# Nanobody design against a four helix bundle protein

The target is a four helix bundle protein from Bacteria candidate phyla.

Target sequence: MKVDDLIVYNKLFNLAIEIHYLTLEFPKYELYEIGSQLRRSSNSAPANLAEGFGNKYTKIYSISISRAQGEIRETVHHLKIAHRKSYLEKERLNYFLDQYDECGRMLYSLNLSILKKKNKSDS

Starting nanobody, numbered sequentially along the chain: QVQLVESGGGLVQAGGSLRLSCAASRSDVRVIYIGWYRQAPGKQRELVADINGFGNTIYADSVKGRFTIARDNAKNTAYLQMNSLKPEDTAVYYCNALVKQRGVQRLWGQGTQVTVSS

This is the structural model for those sequences.
Amino acid sequence: MKVDDLIVYNKLFNLAIEIHYLTLEFPKYELYEIGSQLRRSSNSAPANLAEGFGNKYTKIYSISISRAQGEIRETVHHLKIAHRKSYLEKERLNYFLDQYDECGRMLYSLNLSILKKKNKSDS
Amino acid sequence: QVQLVESGGGLVQAGGSLRLSCAASRSDVRVIYIGWYRQAPGKQRELVADINGFGNTIYADSVKGRFTIARDNAKNTAYLQMNSLKPEDTAVYYCNALVKQRGVQRLWGQGTQVTVSS
């Protein structure tokens, strides 16, 4: 099984691409400011998931999932700031918030599944 | 030079339907997202609907359930099906797209009048 088989990994990957193009519409002076911060955090979410995927130590895999969730929260923070700076409309902000909320729920369920399998295997 | 080619506007009675289309004039560009904004006299331009290359869509709350956007990626074309039209949908509808050719640029169509009579 590859990390590419995880639905949430692919959603985070595609969202990172969408964020990339979103930031290119920002004023040029944001290229290395909020634009760079958004590109980094949105890409880090799936990257953390890929890094921890399949780790034989369940806790390390679980930590990687928690890091991905943290990058989602950072991405959402920056998106809210970008909206207050008028770089994207409310409807487009709400689209990303809904997509990332779904990803967060998927990561939570994935983490629970991993921990439950570990407990059963050990018992 | 890439242009957006729009069609499909007109006059319709309330409750009626219209279908708008918008196509990029060249096939050698990548359309990142494409959709419509609208502007009624004396009002600010507002997002109506948008669709990206992954098939994910955005709709204004005022059109959810009545309007449907779809795209044909092979033709760089988007379609907006507008059902159950109301007089408050009367506006100029502007196709809008983010395209990548050499760089990334935002393009606007010329606008298409949609008029919904009561």

All structures and binding effects here are computed predictions that would need testing by experiment.

## Contacts along the target helix from Asn14 to Glu25

The first candidate changes Arg106 to Lys in the nanobody's CDR3, where the arginine forms a salt bridge with target Glu25. The replacement is predicted to strengthen binding, and this candidate takes over from the starting design as the reference. Lysine makes the same salt bridge. Its more compact charged group may fit the site more easily, but the contacts alone do not explain the gain.

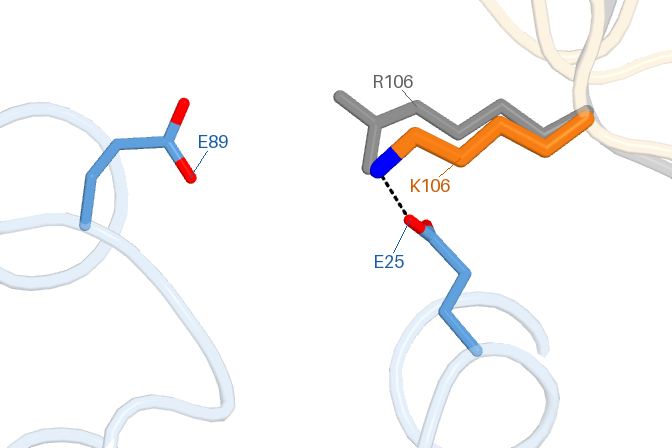
Arg106 to Lys beside target Glu25 and Glu89, with the old side chain in gray, the new one in orange and target residues in blue. Only one of the repeated predictions is pictured each time, with dashes for its possible hydrogen bonds; the discussion ignores those that don't recur across predictions.

In CDR2, Phe54 lies against target Asn14, Ile17 and Glu18. Changing Phe54 to Ser is predicted to weaken binding greatly, so phenylalanine stays. The complex can no longer be modelled reliably, which leaves the serine's contacts unknown. A small polar side chain probably cannot replace the broad surface that the ring lays on the helix.

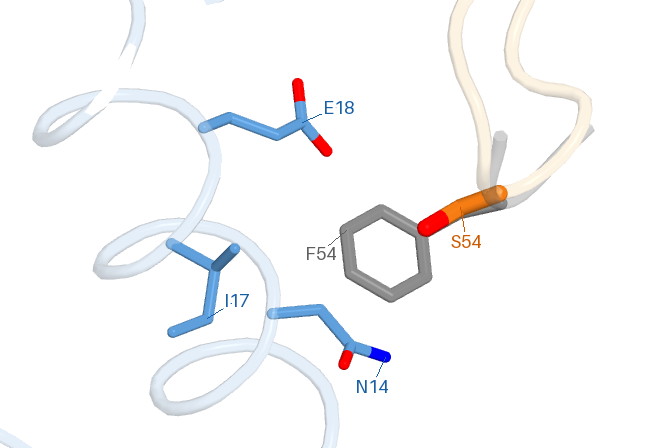
Phe54 to Ser, with target Asn14, Ile17 and Glu18.

The next candidate takes Val104 to Ser, at a CDR3 position that rests against target Tyr21. It is predicted to bind worse than the reference and is set aside. Serine only grazes target Tyr21 and Leu24, and the likely cost is the loss of nonpolar contact with the tyrosine ring.

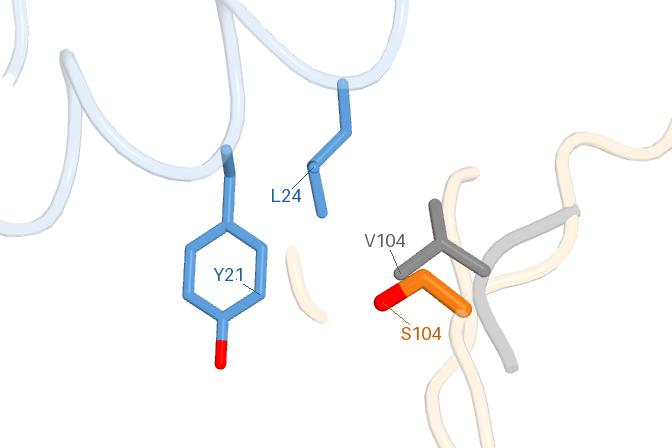
Val104 to Ser, with target Tyr21 and Leu24.

Target Tyr21 also meets Ile32 of CDR1. With Ile32 to Leu, the nanobody is predicted to bind more weakly, and isoleucine is retained. Leucine still contacts the tyrosine, so no missing partner accounts for the result. The two side chains are equal in size but branch at different carbons, which suggests that shape matters here.

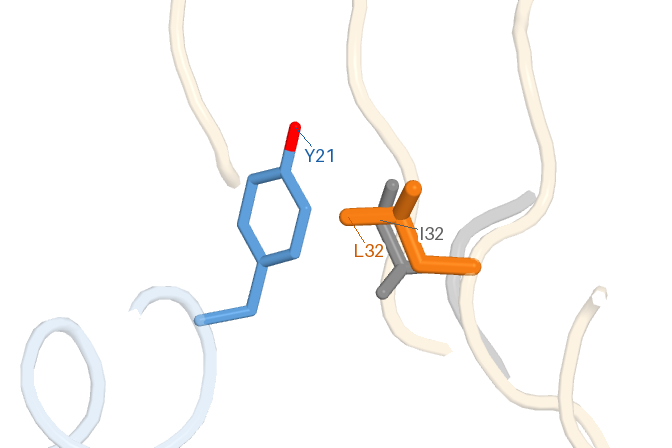
Ile32 to Leu, with target Tyr21.

Val104 to Ile adds a carbon to the CDR3 side chain that leans on target Tyr21. Predicted binding is about the same, and the reference keeps valine. Isoleucine contacts target Leu24 as well as Tyr21. It shares valine's nonpolar character and its branch at the beta carbon, next to the backbone, which may be why it serves equally well.

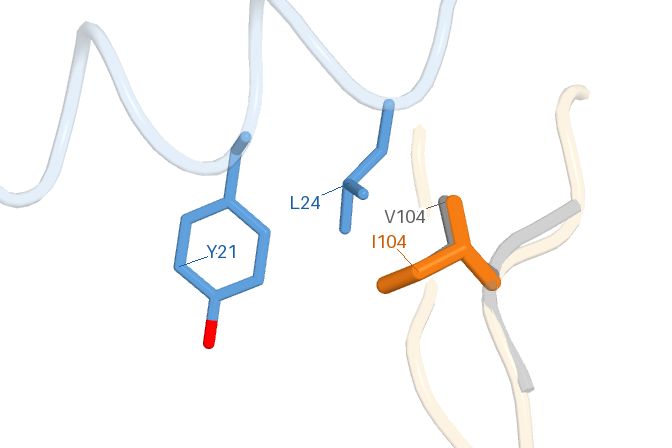
Val104 to Ile, with target Tyr21 and Leu24.

Lys106 to His alters the CDR3 residue that forms a salt bridge with target Glu25. This candidate is predicted to bind far worse and is dropped. The nanobody shifts on the target, placing His106 against target Tyr95 and Asp98, with a backbone hydrogen bond to Glu91. Histidine is shorter and mostly uncharged at neutral pH, and this version of the nanobody has no other salt bridge to Glu25. That may contribute, although the changed pose makes a single cause hard to assign.

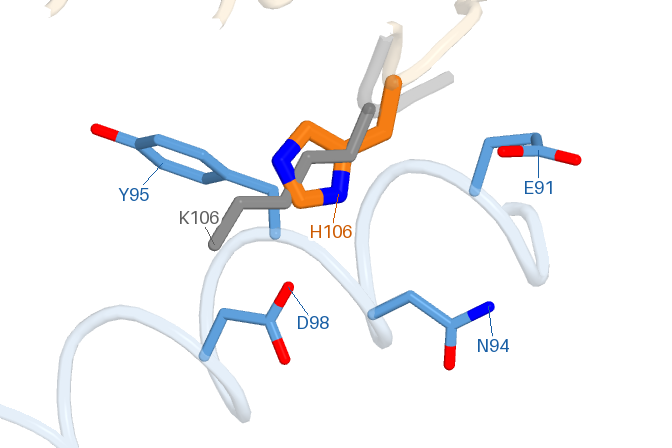
Lys106 to His, with the old binder laid onto the new pose and target Glu91, Asn94, Tyr95 and Asp98 drawn.

Another candidate changes Val104 to Met, again at the CDR3 contact with target Tyr21. The replacement is predicted to weaken binding and is not kept. Methionine still lies against Tyr21, and the nanobody's Arg30 gains a hydrogen bond to that tyrosine, so the contacts offer no obvious explanation. Taken with serine and isoleucine, the result suggests a preference for a compact, branched hydrophobic residue over a polar or long, flexible one.

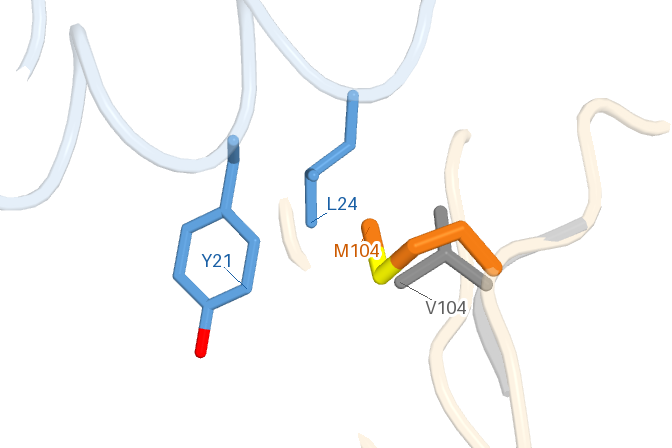
Val104 to Met, with target Tyr21 and Leu24.

## Charges around target Glu25 and Arg92

Tyr33 in CDR1 makes a hydrogen bond to target Glu25 and sits against both Glu25 and Arg92. After the replacement of Tyr33 to Arg, the nanobody is predicted to bind more tightly. This becomes the reference, now carrying Arg33 and Lys106. Arg33 forms a salt bridge with Glu25 and stays in contact with Arg92, which brings like charges close together. Elsewhere in the nanobody, Asp50 loses its salt bridge to Arg92, while Arg30 gains a hydrogen bond to target Tyr21. The stronger attraction to Glu25 plausibly outweighs the electrostatic costs near Arg92.

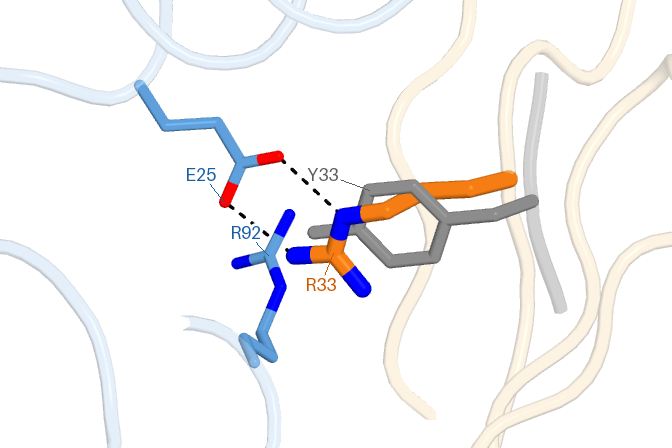
Tyr33 to Arg, with target Glu25 and Arg92.

Lys106 to Ser shortens the CDR3 side chain that also forms a salt bridge with target Glu25. Predicted binding is essentially unchanged, so lysine remains. Serine has no consistent contact with the target. The nanobody's Tyr37 gains a hydrogen bond to target Arg92 and Asp50 recovers its salt bridge there, while Leu47 loses contact with target Glu91. These adjustments may compensate, or Arg33 may now supply enough positive charge at Glu25 by itself.

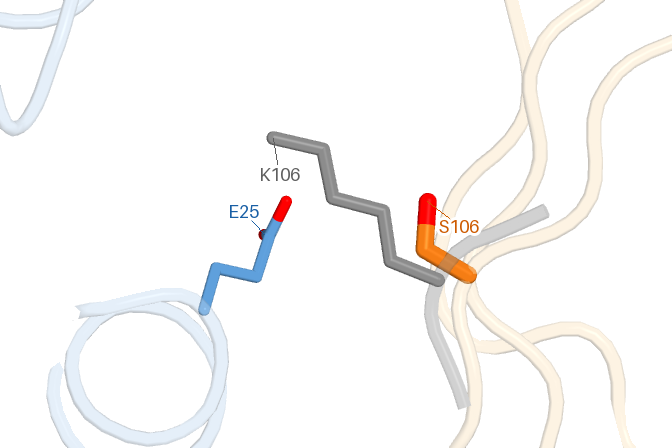
Lys106 to Ser, with target Glu25.

## CDR2 and CDR1 beside target Glu18 and Tyr21

Phe54 to Ile puts a branched aliphatic side chain in place of the CDR2 ring that covers target Asn14, Ile17 and Glu18. The candidate is predicted to bind much more weakly and is not carried forward. Isoleucine only brushes Glu18. The nanobody also loses the Arg30 hydrogen bond to target Tyr21 and the Lys106 salt bridge to Glu25, although Arg33 settles against Glu25 and Leu47 against target Glu89. Hydrophobicity alone appears insufficient here, and the ring may help to seat the wider interface.

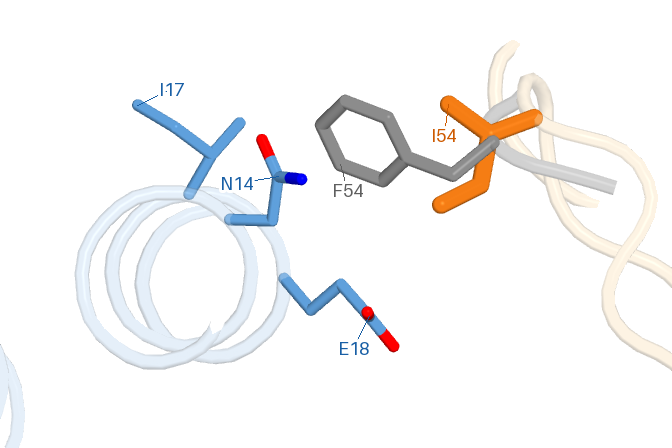
Phe54 to Ile, with target Asn14, Ile17 and Glu18.

Phe54 to Tyr adds a hydroxyl to that same ring over target Asn14, Ile17 and Glu18. This is predicted to leave binding about where it is, and the reference stands. Tyrosine keeps the contacts with Asn14 and Glu18 but not Ile17, and the nanobody's Asn56 gives up its hydrogen bond to Glu18. Retaining a flat aromatic face seems to matter more than these details.

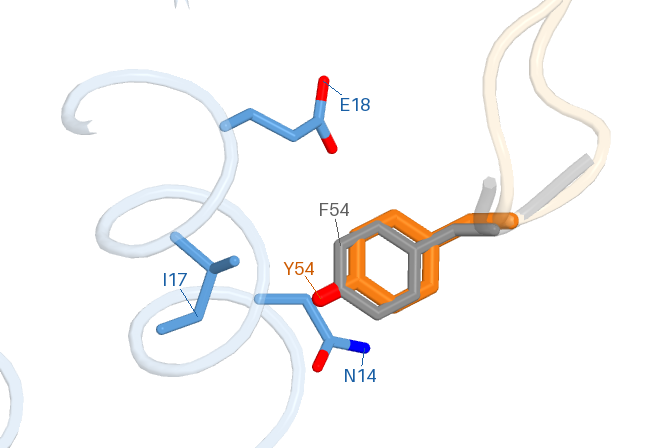
Phe54 to Tyr, with target Asn14, Ile17 and Glu18.

In CDR1, Ile32 to Thr changes the side chain that rests on target Tyr21. A large weakening of binding is predicted, and the candidate is discarded. Threonine makes only marginal contact with Tyr21, and the nanobody's Lys106 loses its salt bridge to target Glu25. Threonine has isoleucine's beta branch but is smaller and polar, whereas leucine has its bulk without that branch. Since both fall short, the position probably needs the shape and the nonpolar bulk together.

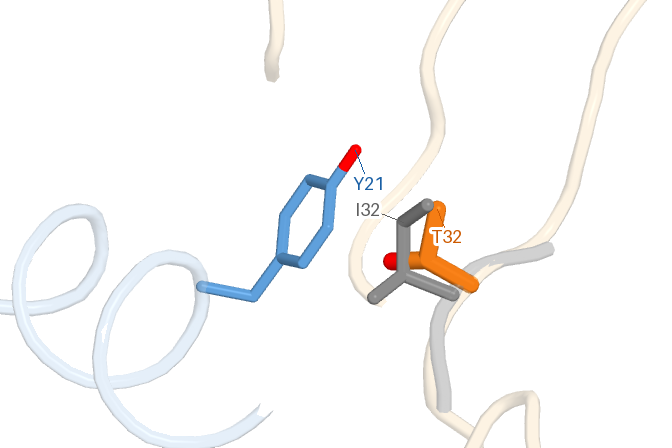
Ile32 to Thr, with target Tyr21.

Phe54 to Thr brings a small hydroxyl-bearing residue to the CDR2 contact with target Asn14, Ile17 and Glu18. The nanobody is predicted to bind worse, so Phe54 is kept. Threonine touches Glu18 and hydrogen-bonds to it, but reaches neither Asn14 nor Ile17. The nanobody's Arg30, Leu47 and Lys106 also lose their links to target Tyr21, Glu91 and Glu25, respectively. The new hydrogen bond may make the penalty milder than with serine or isoleucine, but it does not appear to replace the ring.

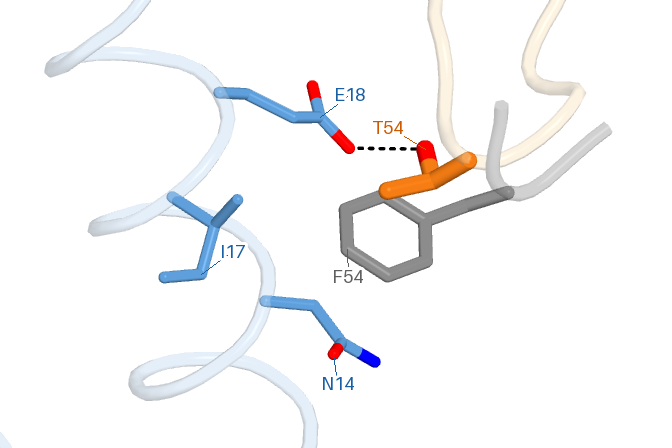
Phe54 to Thr, with target Asn14, Ile17 and Glu18.

## CDR2 and CDR3 across the target's helical face

Tyr59 in CDR2 is at the edge of the interface, just skimming target Glu91. With Tyr59 to Phe, the candidate is predicted to bind about as well as the reference, which is left as it is. Phenylalanine is equally peripheral to Glu91, so the hydroxyl probably contributes little to the interface.

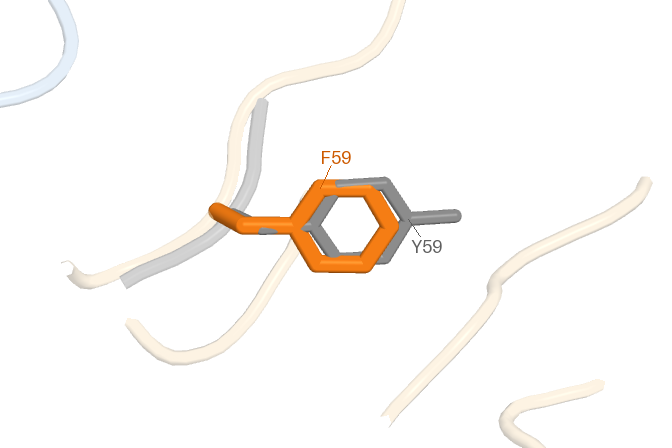
Tyr59 to Phe, with no target residue close enough to be drawn.

Gly53 to Met adds a side chain at a CDR2 position that has no regular contact with the target. The replacement is predicted to strengthen binding, and the new reference combines Met53 with Arg33 and Lys106. Methionine reaches target Ile17 and Tyr21, which lie about a turn apart on the same side of the helix. It likely covers nonpolar surface that glycine leaves open. The nanobody's Arg30 loses its hydrogen bond to Tyr21, suggesting that this bond is dispensable.

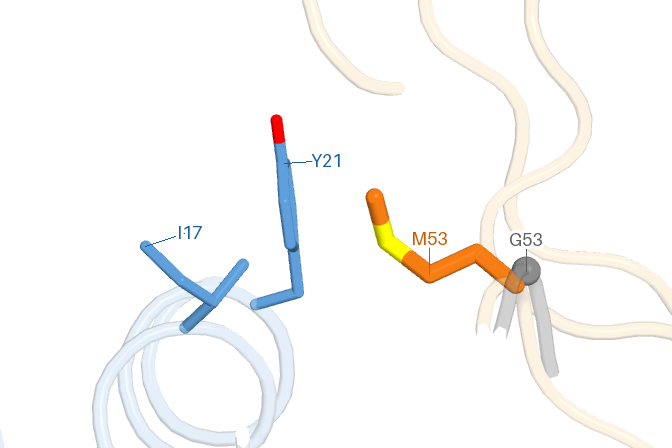
Gly53 to Met, with target Ile17 and Tyr21.

In CDR3, Lys106 to Thr replaces the residue paired by a salt bridge with target Glu25. No appreciable change in binding is predicted, and the reference keeps lysine. Threonine comes only into slight contact with Glu25. Like the serine result, this suggests that the charge at position 106 is optional once Arg33 is present. Histidine is tested only alongside Tyr33, so its effect is not directly comparable.

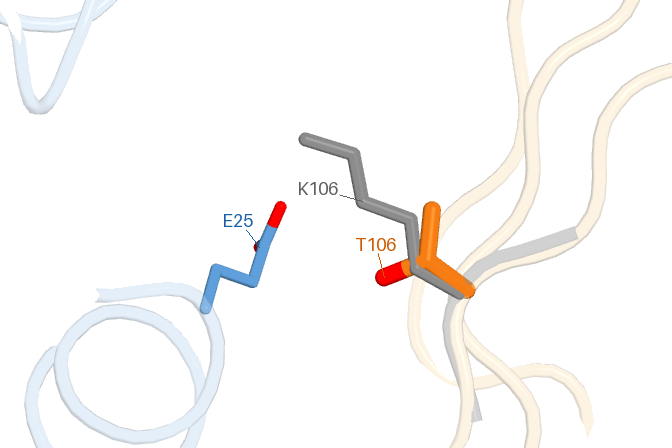
Lys106 to Thr, with target Glu25.

Ile58 in CDR2 nestles among target Glu91, Arg92 and Tyr95. Changing Ile58 to Gln is predicted to weaken binding sharply, and isoleucine stays. Glutamine still meets Arg92 and Tyr95 but loses Glu91, while the nanobody's Asp50 regains its salt bridge with Arg92. Although this patch is charged, the tyrosine ring and the carbon stems of its neighbors offer nonpolar surface, which probably suits isoleucine better than a polar amide.

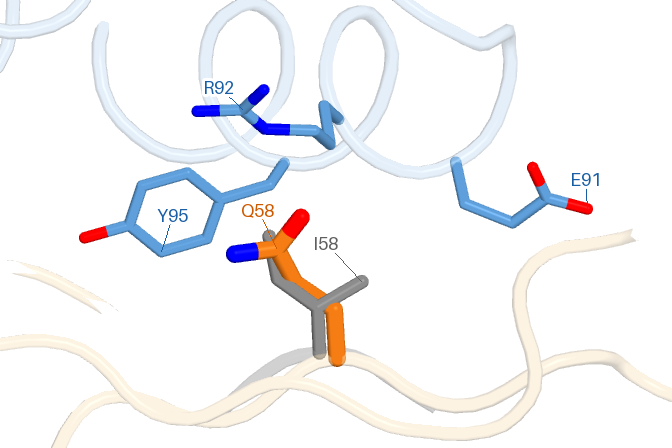
Ile58 to Gln, with target Glu91, Arg92 and Tyr95.

Phe54 to Leu places another aliphatic residue where the CDR2 ring spans target Asn14, Ile17 and Glu18. This candidate is predicted to bind more weakly, and the reference is unchanged. Leucine contacts only Asn14. Among the replacements at this position, only tyrosine matches phenylalanine, which points to a need for the breadth of an aromatic ring.

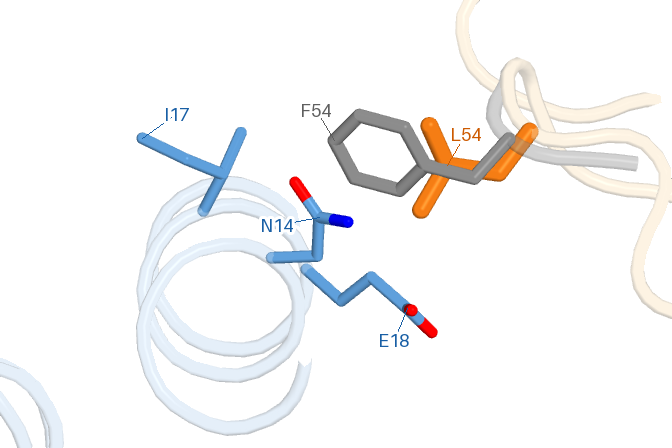
Phe54 to Leu, with target Asn14, Ile17 and Glu18.

## The resulting interface

The best design overall carries Tyr33 to Arg, Gly53 to Met and Arg106 to Lys. It is predicted to bind far better than the starting nanobody, and its interface is modelled with confidence.

Final nanobody sequence: QVQLVESGGGLVQAGGSLRLSCAASRSDVRVIRIGWYRQAPGKQRELVADINMFGNTIYADSVKGRFTIARDNAKNTAYLQMNSLKPEDTAVYYCNALVKQRGVQKLWGQGTQVTVSS

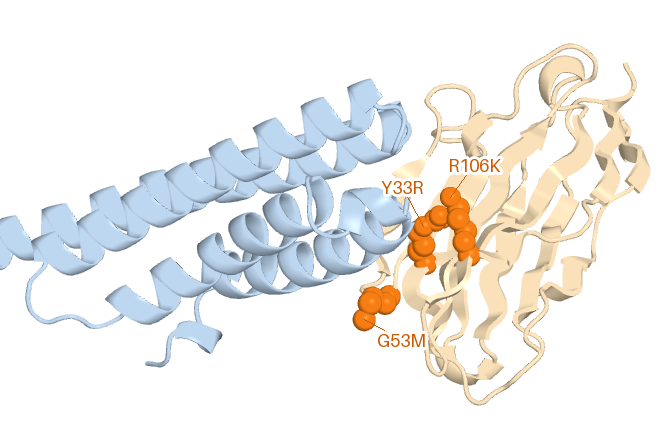
The whole final complex, with the target in pale blue, the nanobody in pale orange and the side chains that differ from the start as orange spheres.

The predictions favor close, well-shaped nonpolar cover along the target helix from Asn14 to Leu24. On the nanobody, that means phenylalanine or tyrosine at position 54 over target Asn14 and Glu18, and methionine rather than glycine at 53 against target Ile17 and Tyr21. Tyr21 is also best met by isoleucine at 32 and valine or isoleucine at 104. On the patch formed by target Glu91, Arg92 and Tyr95, isoleucine at 58 is strongly preferred to glutamine.

The predictions also favor a positive partner for target Glu25. Arginine at nanobody position 33 provides one, even with target Arg92 nearby. Lysine is preferred to arginine at 106 alongside Tyr33, and with Arg33 in place, serine or threonine does about as well as lysine. Position 59 accepts tyrosine or phenylalanine. The modelled interface also includes hydrogen bonds from nanobody Asn52 and Asn56 to target Glu18, from Asn56 to target Tyr95, and from framework Tyr37 to target loop residue Glu89, though no candidate tests these residues directly.

The choices to avoid, according to the predictions, are nonaromatic residues at nanobody position 54, polar ones at 32, 58 and 104, and histidine at 106, at least alongside Tyr33. Hydrophobic residues are not interchangeable either: leucine at 32 and methionine at 104 both still contact target Tyr21, yet both are predicted to weaken binding.